# Editing a minibinder against a ribbon-helix-helix domain-containing protein

Let's begin on the surface that the binder covers. Our target, a ribbon-helix-helix domain-containing protein, presents a mostly helical face, where valines, leucines and alanines lie among charged and polar side chains, with loops alongside. A 94-residue minibinder meets it with its first two helices.

Target sequence: MCYMYASTDPSRYECTTRSVRLQGCVTSVRLENEFWEILEQIASGQQLSTAQFISQLHGEVFASRGEVPNLASLLRVACAVYQQNTMQDATPQRSVSMG

Starting binder: SSFEALVEKALPRYLEKLRTDLENLRERRAERRARRARGEPTLTPEEEARERRILRNQREEVDIVEEILKKRPEYPKYKPIIDEIRAILAELLS

Computed backbone of the complex, before any changes:
């Protein structure tokens, strides 16, 4: 995960700030564009918008721990963890598409 | 399954990959120091700043992972590799 930023495409290192509503409060999230793309892929696979996925993830962690002190870092962990499980569980299934 | 269970399931691969990536970066930095001593091209200041930001992000991510893991019975099993990863990060960020 940590070396993906060494790609030759500088736009992946640029950050975008997006606002999301979490528990009635608007929260700004600044992430590198590559993480936004991964979050969009995860959310799409669950038939959610990116904002809905972020809200759901935040709600799960908040319910379990009582706080989410670093949402941006939580989202980067989510990207890494979901990609690991996708590679581990789904790659042969994607290759065989027939099912 | 809940996000915290998913983190725990991914944890062995996540930590081993992270340690390997950080060890490789340490080796590449040693090579860059040797190239610089020979007057050869190295990273630009912008590229160095980006690498440092990535490392700071990674340190924050390890904090999140460890806090999740502390509530699980397997935490002592992973503490040694987490401590090793933090030591490498501290070296690279010094």
């Amino acid at each position: 995960m940590c070396y993906m930023y060494a790609s030759t495409d500088p736009s992946r290192y640029e950050c975008t700030t997006r606002s999301v509503r979490l528990q009635g409060c608007v929260t700004s999230v600044r992430l590198e564009n590559e993480f936004w793309e991964i979050l969009e892929q995860i959310a799409s696979g669950q038939q959610l918008s990116t904002a809905q996925f972020i809200s759901q993830l935040h709600g799960e962690v908040f319910a379990s721990r009582g706080e989410v002190p670093n949402l941006a870092s939580l989202l980067r962990v989510a990207c890494a963890v979901y990609q690991q499980n996708t590679m581990q569980d789904a790659t042969p299934q994607r290759s065989v598409s027939m099912g | 399954s809940s996000f915290e269970a998913l983190v725990e399931k991914a944890l062995p691969r996540y930590l081993e990959k992270l340690r390997t990536d950080l060890e490789n970066l340490r080796e590449r930095r040693a090579e860059r120091r040797a190239r610089r001593a020979r007057g050869e091209p190295t990273l630009t200041p912008e590229e160095e700043a980006r690498e440092r930001r990535i490392l700071r992000n990674q340190r924050e991510e390890v904090d999140i992972v460890e806090e999740i893991l502390k509530k699980r019975p397997e935490y002592p099993k992973y503490k040694p590799i987490i401590d090793e990863i933090r030591a490498i990060l501290a070296e690279l960020l010094s």

Every structure and binding effect here is computed, and none is measured in a laboratory. We compare each mutant with the reference, the best design so far, and carry its edits forward only if it becomes the new reference. Edits are always in the binder.

## E4N and E61D

With E4N and E61D, predicted binding is essentially unchanged. In helix 1, binder N4 gives up a hydrogen bond to target S64 and a salt bridge to target R65. In helix 2, the shorter D61 still pairs with target R76. The start remains our reference.

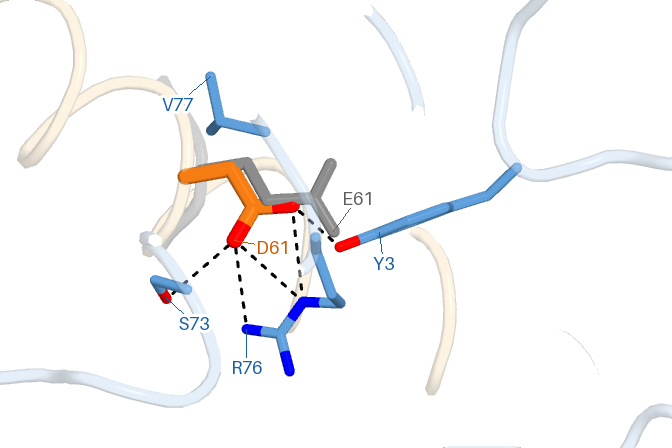
E61D, with the old side chain gray, the new one orange, and target Y3, S73, R76 and V77 blue. Only one of the repeated predictions is pictured each time, with dashes for its possible hydrogen bonds; a bond that most other predictions lack is treated as absent in the text.

## L25F and E61S

The mutant carrying L25F and E61S is predicted to bind worse. Binder F25, in helix 1, reaches target M4, but little S61 loses the salt bridge to target R76 and only grazes V77. Binder R53 also loses its hydrogen bond to target Y13. Either edit could be responsible.

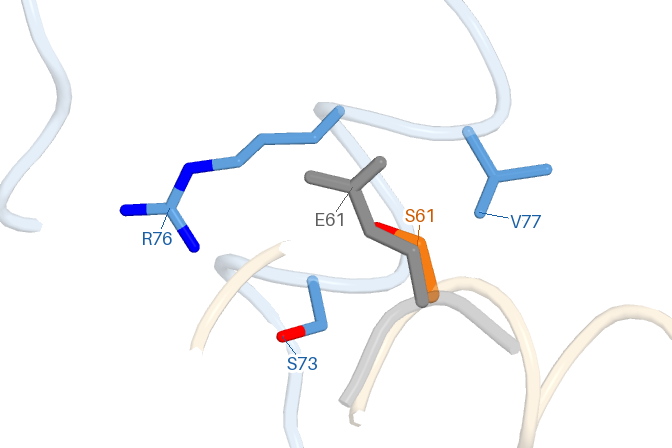
E61S beside target S73, R76 and V77.

## V7M, E61F and K71S

V7M, E61F and K71S bring a large predicted loss. In the reference, binder V7 rests on target V81, binder E61 pairs with target R76, and the binder's loop residue K71 lies near target R65. The mutant cannot be placed reliably, so crowding by the larger side chains is only a guess.

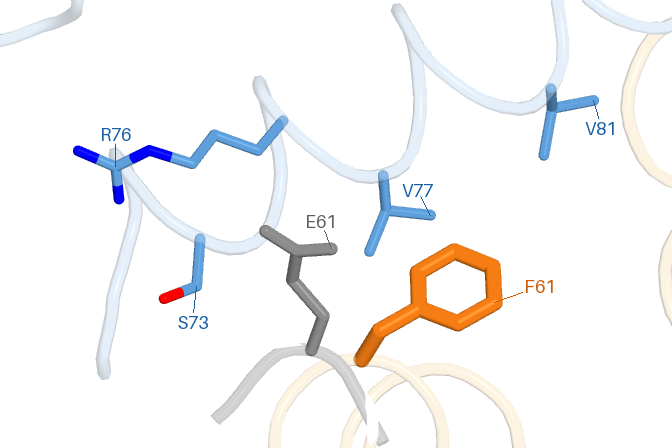
E61F with target S73, R76, V77 and V81.

## F3D and V7N

With F3D and V7N, the modelled interaction gets much weaker. Binder F3 normally sits against target L57, V61, L74 and A78, and binder V7 against target V81. No trustworthy arrangement emerges, plausibly because charged and polar groups are costly to bury against such greasy partners.

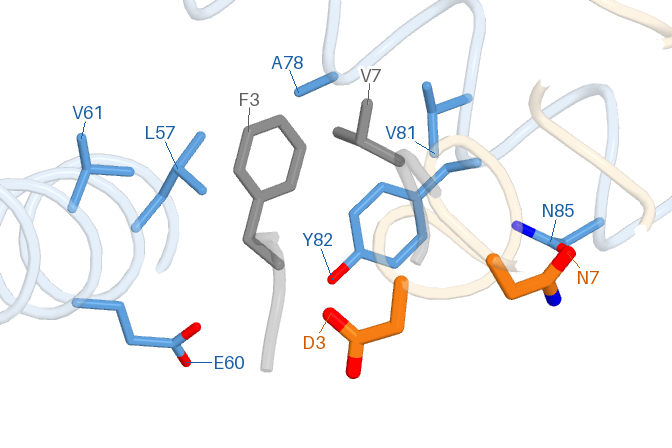
F3D and V7N laid onto the reference pose, near target L57, V61, A78 and V81.

## Q58Y and E61Q

Q58Y and E61Q, both in helix 2, are predicted to weaken binding. Binder Y58 finds target M1 and the backbone of C2. Neutral Q61 stays against target R76 and V77 without a salt bridge, and binder E4 loses its bridge to target R65. The new contacts apparently fail to compensate.

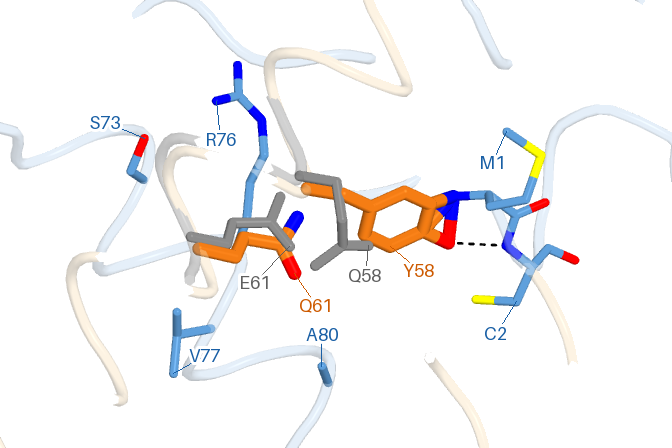
E61Q and Q58Y with target M1, C2, R76 and V77.

## R13V and K71R

R13V and K71R leave predicted binding about level. Binder V13, in helix 1, touches target Q84 just as arginine does. Binder R71 adds a hydrogen bond to the backbone of target S64, but still holds a positive charge beside target R65.

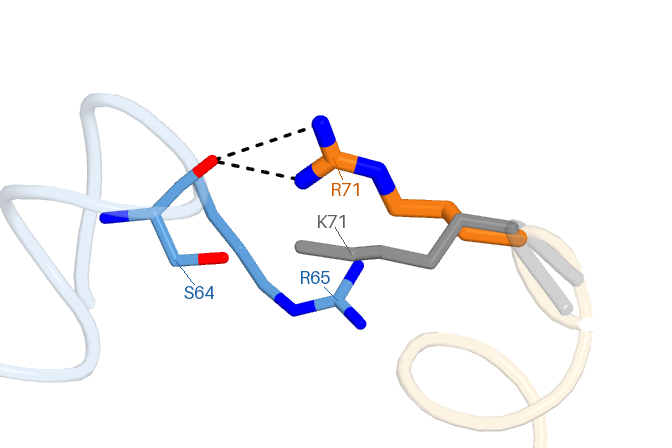
K71R next to target S64 and R65.

## E4L and L6Q

E4L and L6Q give a predicted gain. Binder L4 trades polar links to target S64 and R65 for packing against target E60 and V61, plus a backbone hydrogen bond to that E60. Binder Q6 lets go of target V81, Y82 and N85. Notice that binder F3 moves too, leaving target L57, V61 and L74 for I42 and F53.

Helix 1 may have found a better hydrophobic fit, though we cannot divide the credit. Both edits enter the new reference.

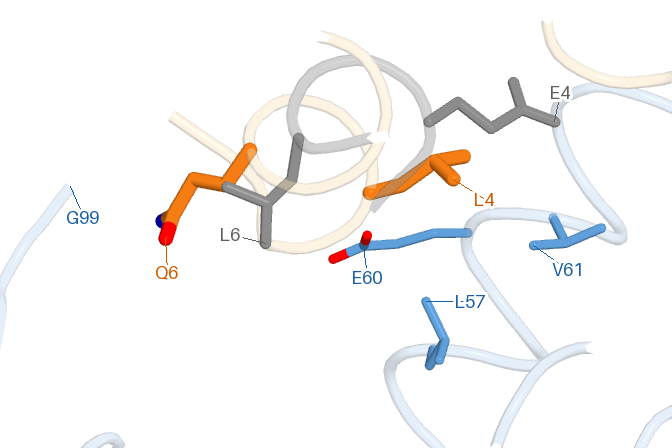
E4L and L6Q, with the old binder laid onto the new pose, near target L57, E60 and V61.

## A10S and E61M

Predicted binding holds steady with A10S and E61M. Binder S10, in helix 1, exchanges contact with target V81 for a hydrogen bond to N85. Binder M61 lies along target R76 and V77, while the salt bridges to R76 disappear. Gains and losses may cancel.

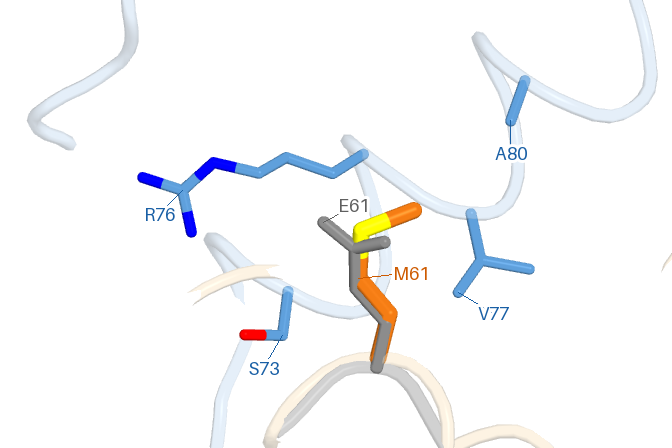
E61M among target S73, R76, V77 and A80.

## A10S, E67F and I68L

With A10S, E67F and I68L, the modelled interaction gets stronger. Binder S10 touches target V81 and hydrogen-bonds to N85. Late in helix 2, binder F67 replaces polar links to target R65 with packing against target R65, E67 and P69. Binder position 68, which only brushed target L74, now makes a backbone hydrogen bond to R65, and binder E8 gains a salt bridge to that arginine.

A broad ring plausibly suits the proline and side-chain carbons of this target segment, but no edit is isolated. All three join the reference.

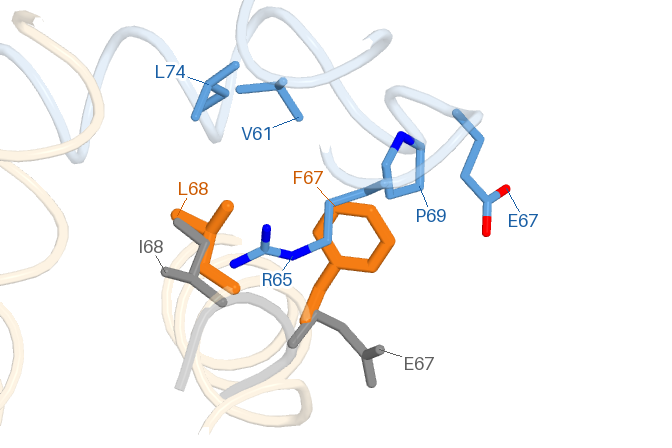
E67F and I68L with target V61, R65, E67, P69 and L74.

## N24A, E60D and E61M

N24A, E60D and E61M make no clear difference to predicted binding. Binder position 24 stays off the interface. The shorter binder D60 loses hydrogen bonds to target N70 and S73, and neither it nor M61 forms a salt bridge with target R76. New contact between binder I64 and target V77 may compensate.

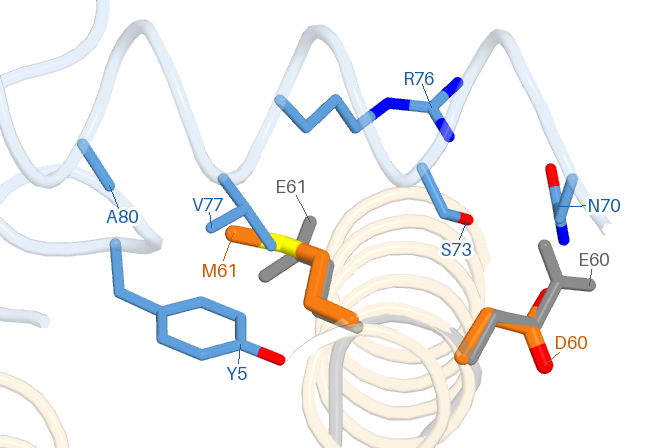
E61M and E60D near target N70, S73, R76 and V77.

## R13Q, R50Y and R53I

The R13Q, R50Y and R53I mutant is predicted to bind about as well as the reference. Binder Q13 drops hydrogen bonds to target Q84 and N85. In helix 2, Y50 keeps contact with target Y13, while I53 loses the polar links to target Y13 and E32. Those bonds seem dispensable, perhaps because water competes for them.

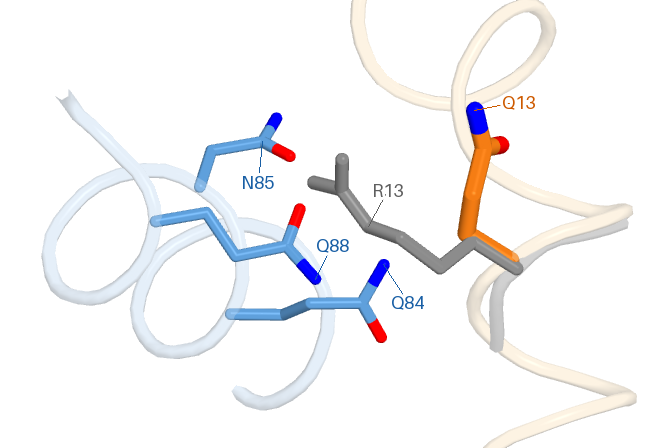
R13Q beside target Q84, N85 and Q88.

## F3H and E61F

Predicted binding is reduced by F3H and E61F. Binder H3 hydrogen-bonds to target Q46 and Q56 but leaves I42 and A78. Binder F61 keeps target V77 and loses S73 and R76. A polar ring may suit position 3 poorly, or a rigid ring may suit position 61 poorly; this mutant cannot tell us which.

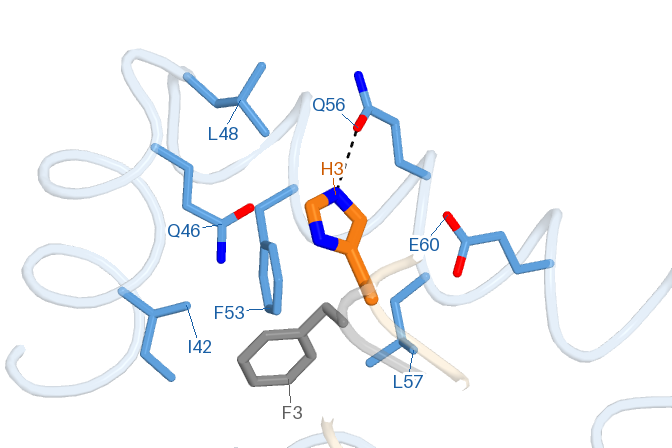
F3H among target I42, Q46, F53, Q56, L57 and E60.

## I54Q and I64L

I54Q and I64L, in helix 2, produce neither a predicted gain nor a loss. Binder Q54 leaves target Y5. Binder L64 loses target N70 but still covers P69, S73 and L74, as we might expect from a similar hydrophobic side chain.

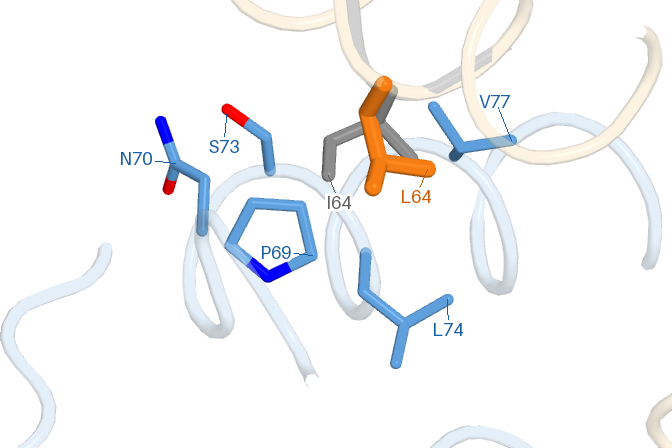
I64L with target P69, N70, S73, L74 and V77.

## S2Y, L4K and F67Y

With S2Y, L4K and F67Y, predicted binding stays much the same. The binder settles differently: its Y2, just before helix 1, takes over target I42 and F53 from binder F3, which moves to target E60 and V61. That may offset K4 having no lasting partner. Binder Y67 retains target R65 and P69 and adds hydrogen bonds to the target backbone.

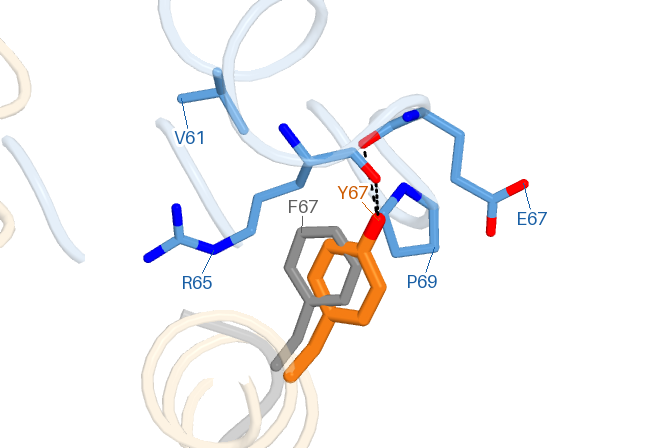
F67Y near target V61, R65, E67 and P69.

## F3L, R13K and E61M

F3L, R13K and E61M leave the modelled interaction about as strong as before. Binder L3 keeps target F53 and meets Q46, Q56 and L57, suggesting that a ring is optional here. Binder K13 stays on target Q84 and bonds to Q88, while M61 again rests against target R76 and V77.

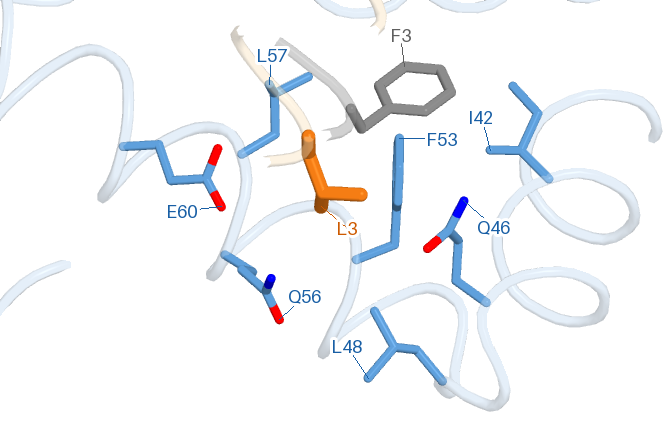
F3L among target I42, Q46, F53, Q56 and L57.

## L4I and E61A

For L4I and E61A, predicted binding is effectively unchanged. Binder I4 preserves leucine's contacts with target L57, E60 and V61. Binder A61 hardly reaches the target, so this reference apparently manages without the salt bridge to target R76.

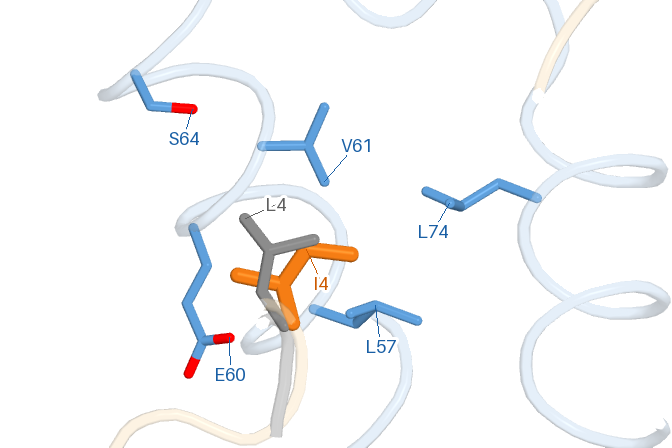
L4I beside target L57, E60 and V61.

## E27Y and K71Y

E27Y and K71Y have little effect on predicted binding. Binder position 27, in helix 1, has no regular partner before or after, and binder Y71 leans on target R65 as lysine does.

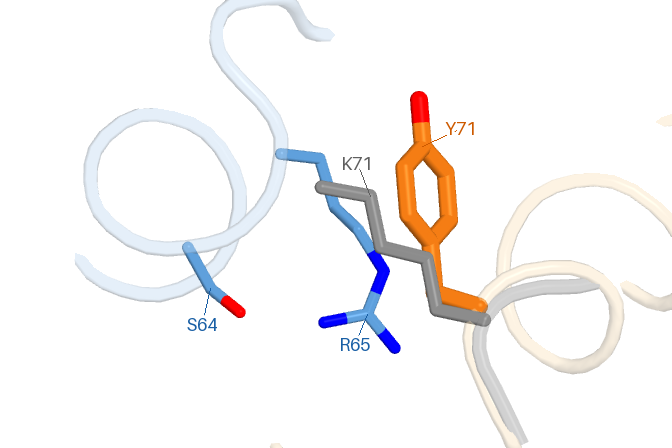
K71Y with target S64 and R65.

## D21F and E27Q

D21F and E27Q are predicted to weaken binding sharply. Binder position 21, in helix 1, goes from skimming target C2 to contacting M1, while Q27 stays clear of the target. The binder repositions, its F3 leaving target I42 and F53 and its L4 leaving target L57. The new ring may push helix 1 out of place, though the contacts alone don't explain so large a loss.

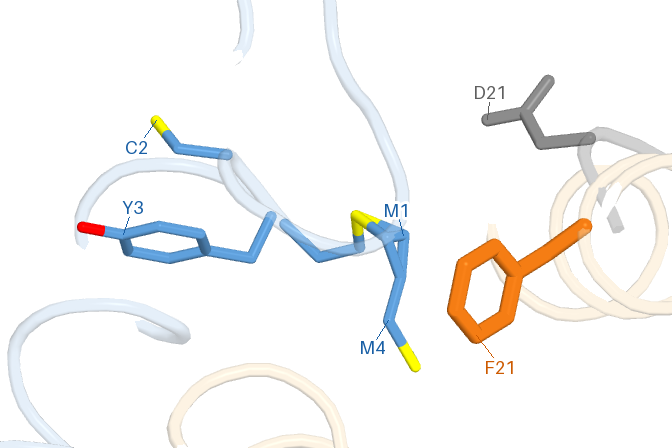
D21F near target M1, C2, Y3 and M4.

## E4L, L6Q, A10S, E67F and I68L together

Our best design carries these five edits. It is predicted to bind far better than the start, and its interface is modelled with confidence.

Final binder: SSFLAQVEKSLPRYLEKLRTDLENLRERRAERRARRARGEPTLTPEEEARERRILRNQREEVDIVEFLLKKRPEYPKYKPIIDEIRAILAELLS

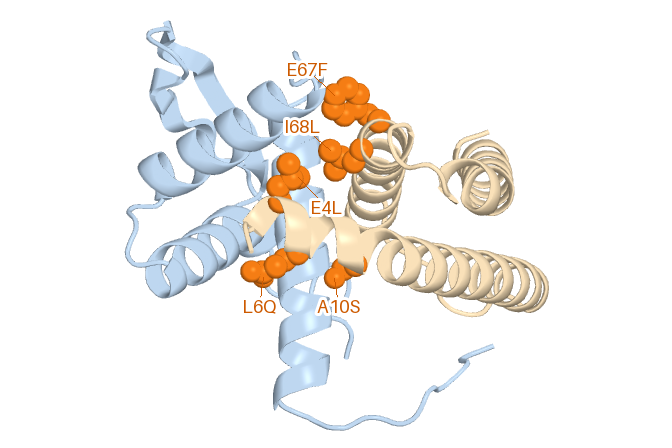
The whole final complex, with the target pale blue, the binder pale orange, and side chains that differ from the start as orange spheres.

So what does this target want? On binder helix 1, the predictions favor hydrophobic side chains: phenylalanine or leucine at 3 for the patch around target F53, leucine or isoleucine at 4 for target L57 and V61, and valine at 7 for target A78 and V81. A small serine at 10 can reach target N85.

On helix 2, they favor isoleucine or leucine at 64, and an aromatic ring at 67 against target R65 and P69, accompanied by leucine at 68. The binder's salt bridges from 53, 60 and 61 look negotiable. Position 61 accepts glutamate, aspartate, methionine or alanine, although mutants with serine or glutamine there fare worse in the starting background.

Since edits always come in groups, these preferences are inferences. With that caution, the predictions favor avoiding polar or charged side chains at binder positions 3 and 7, and bulky rings at 21 and 61.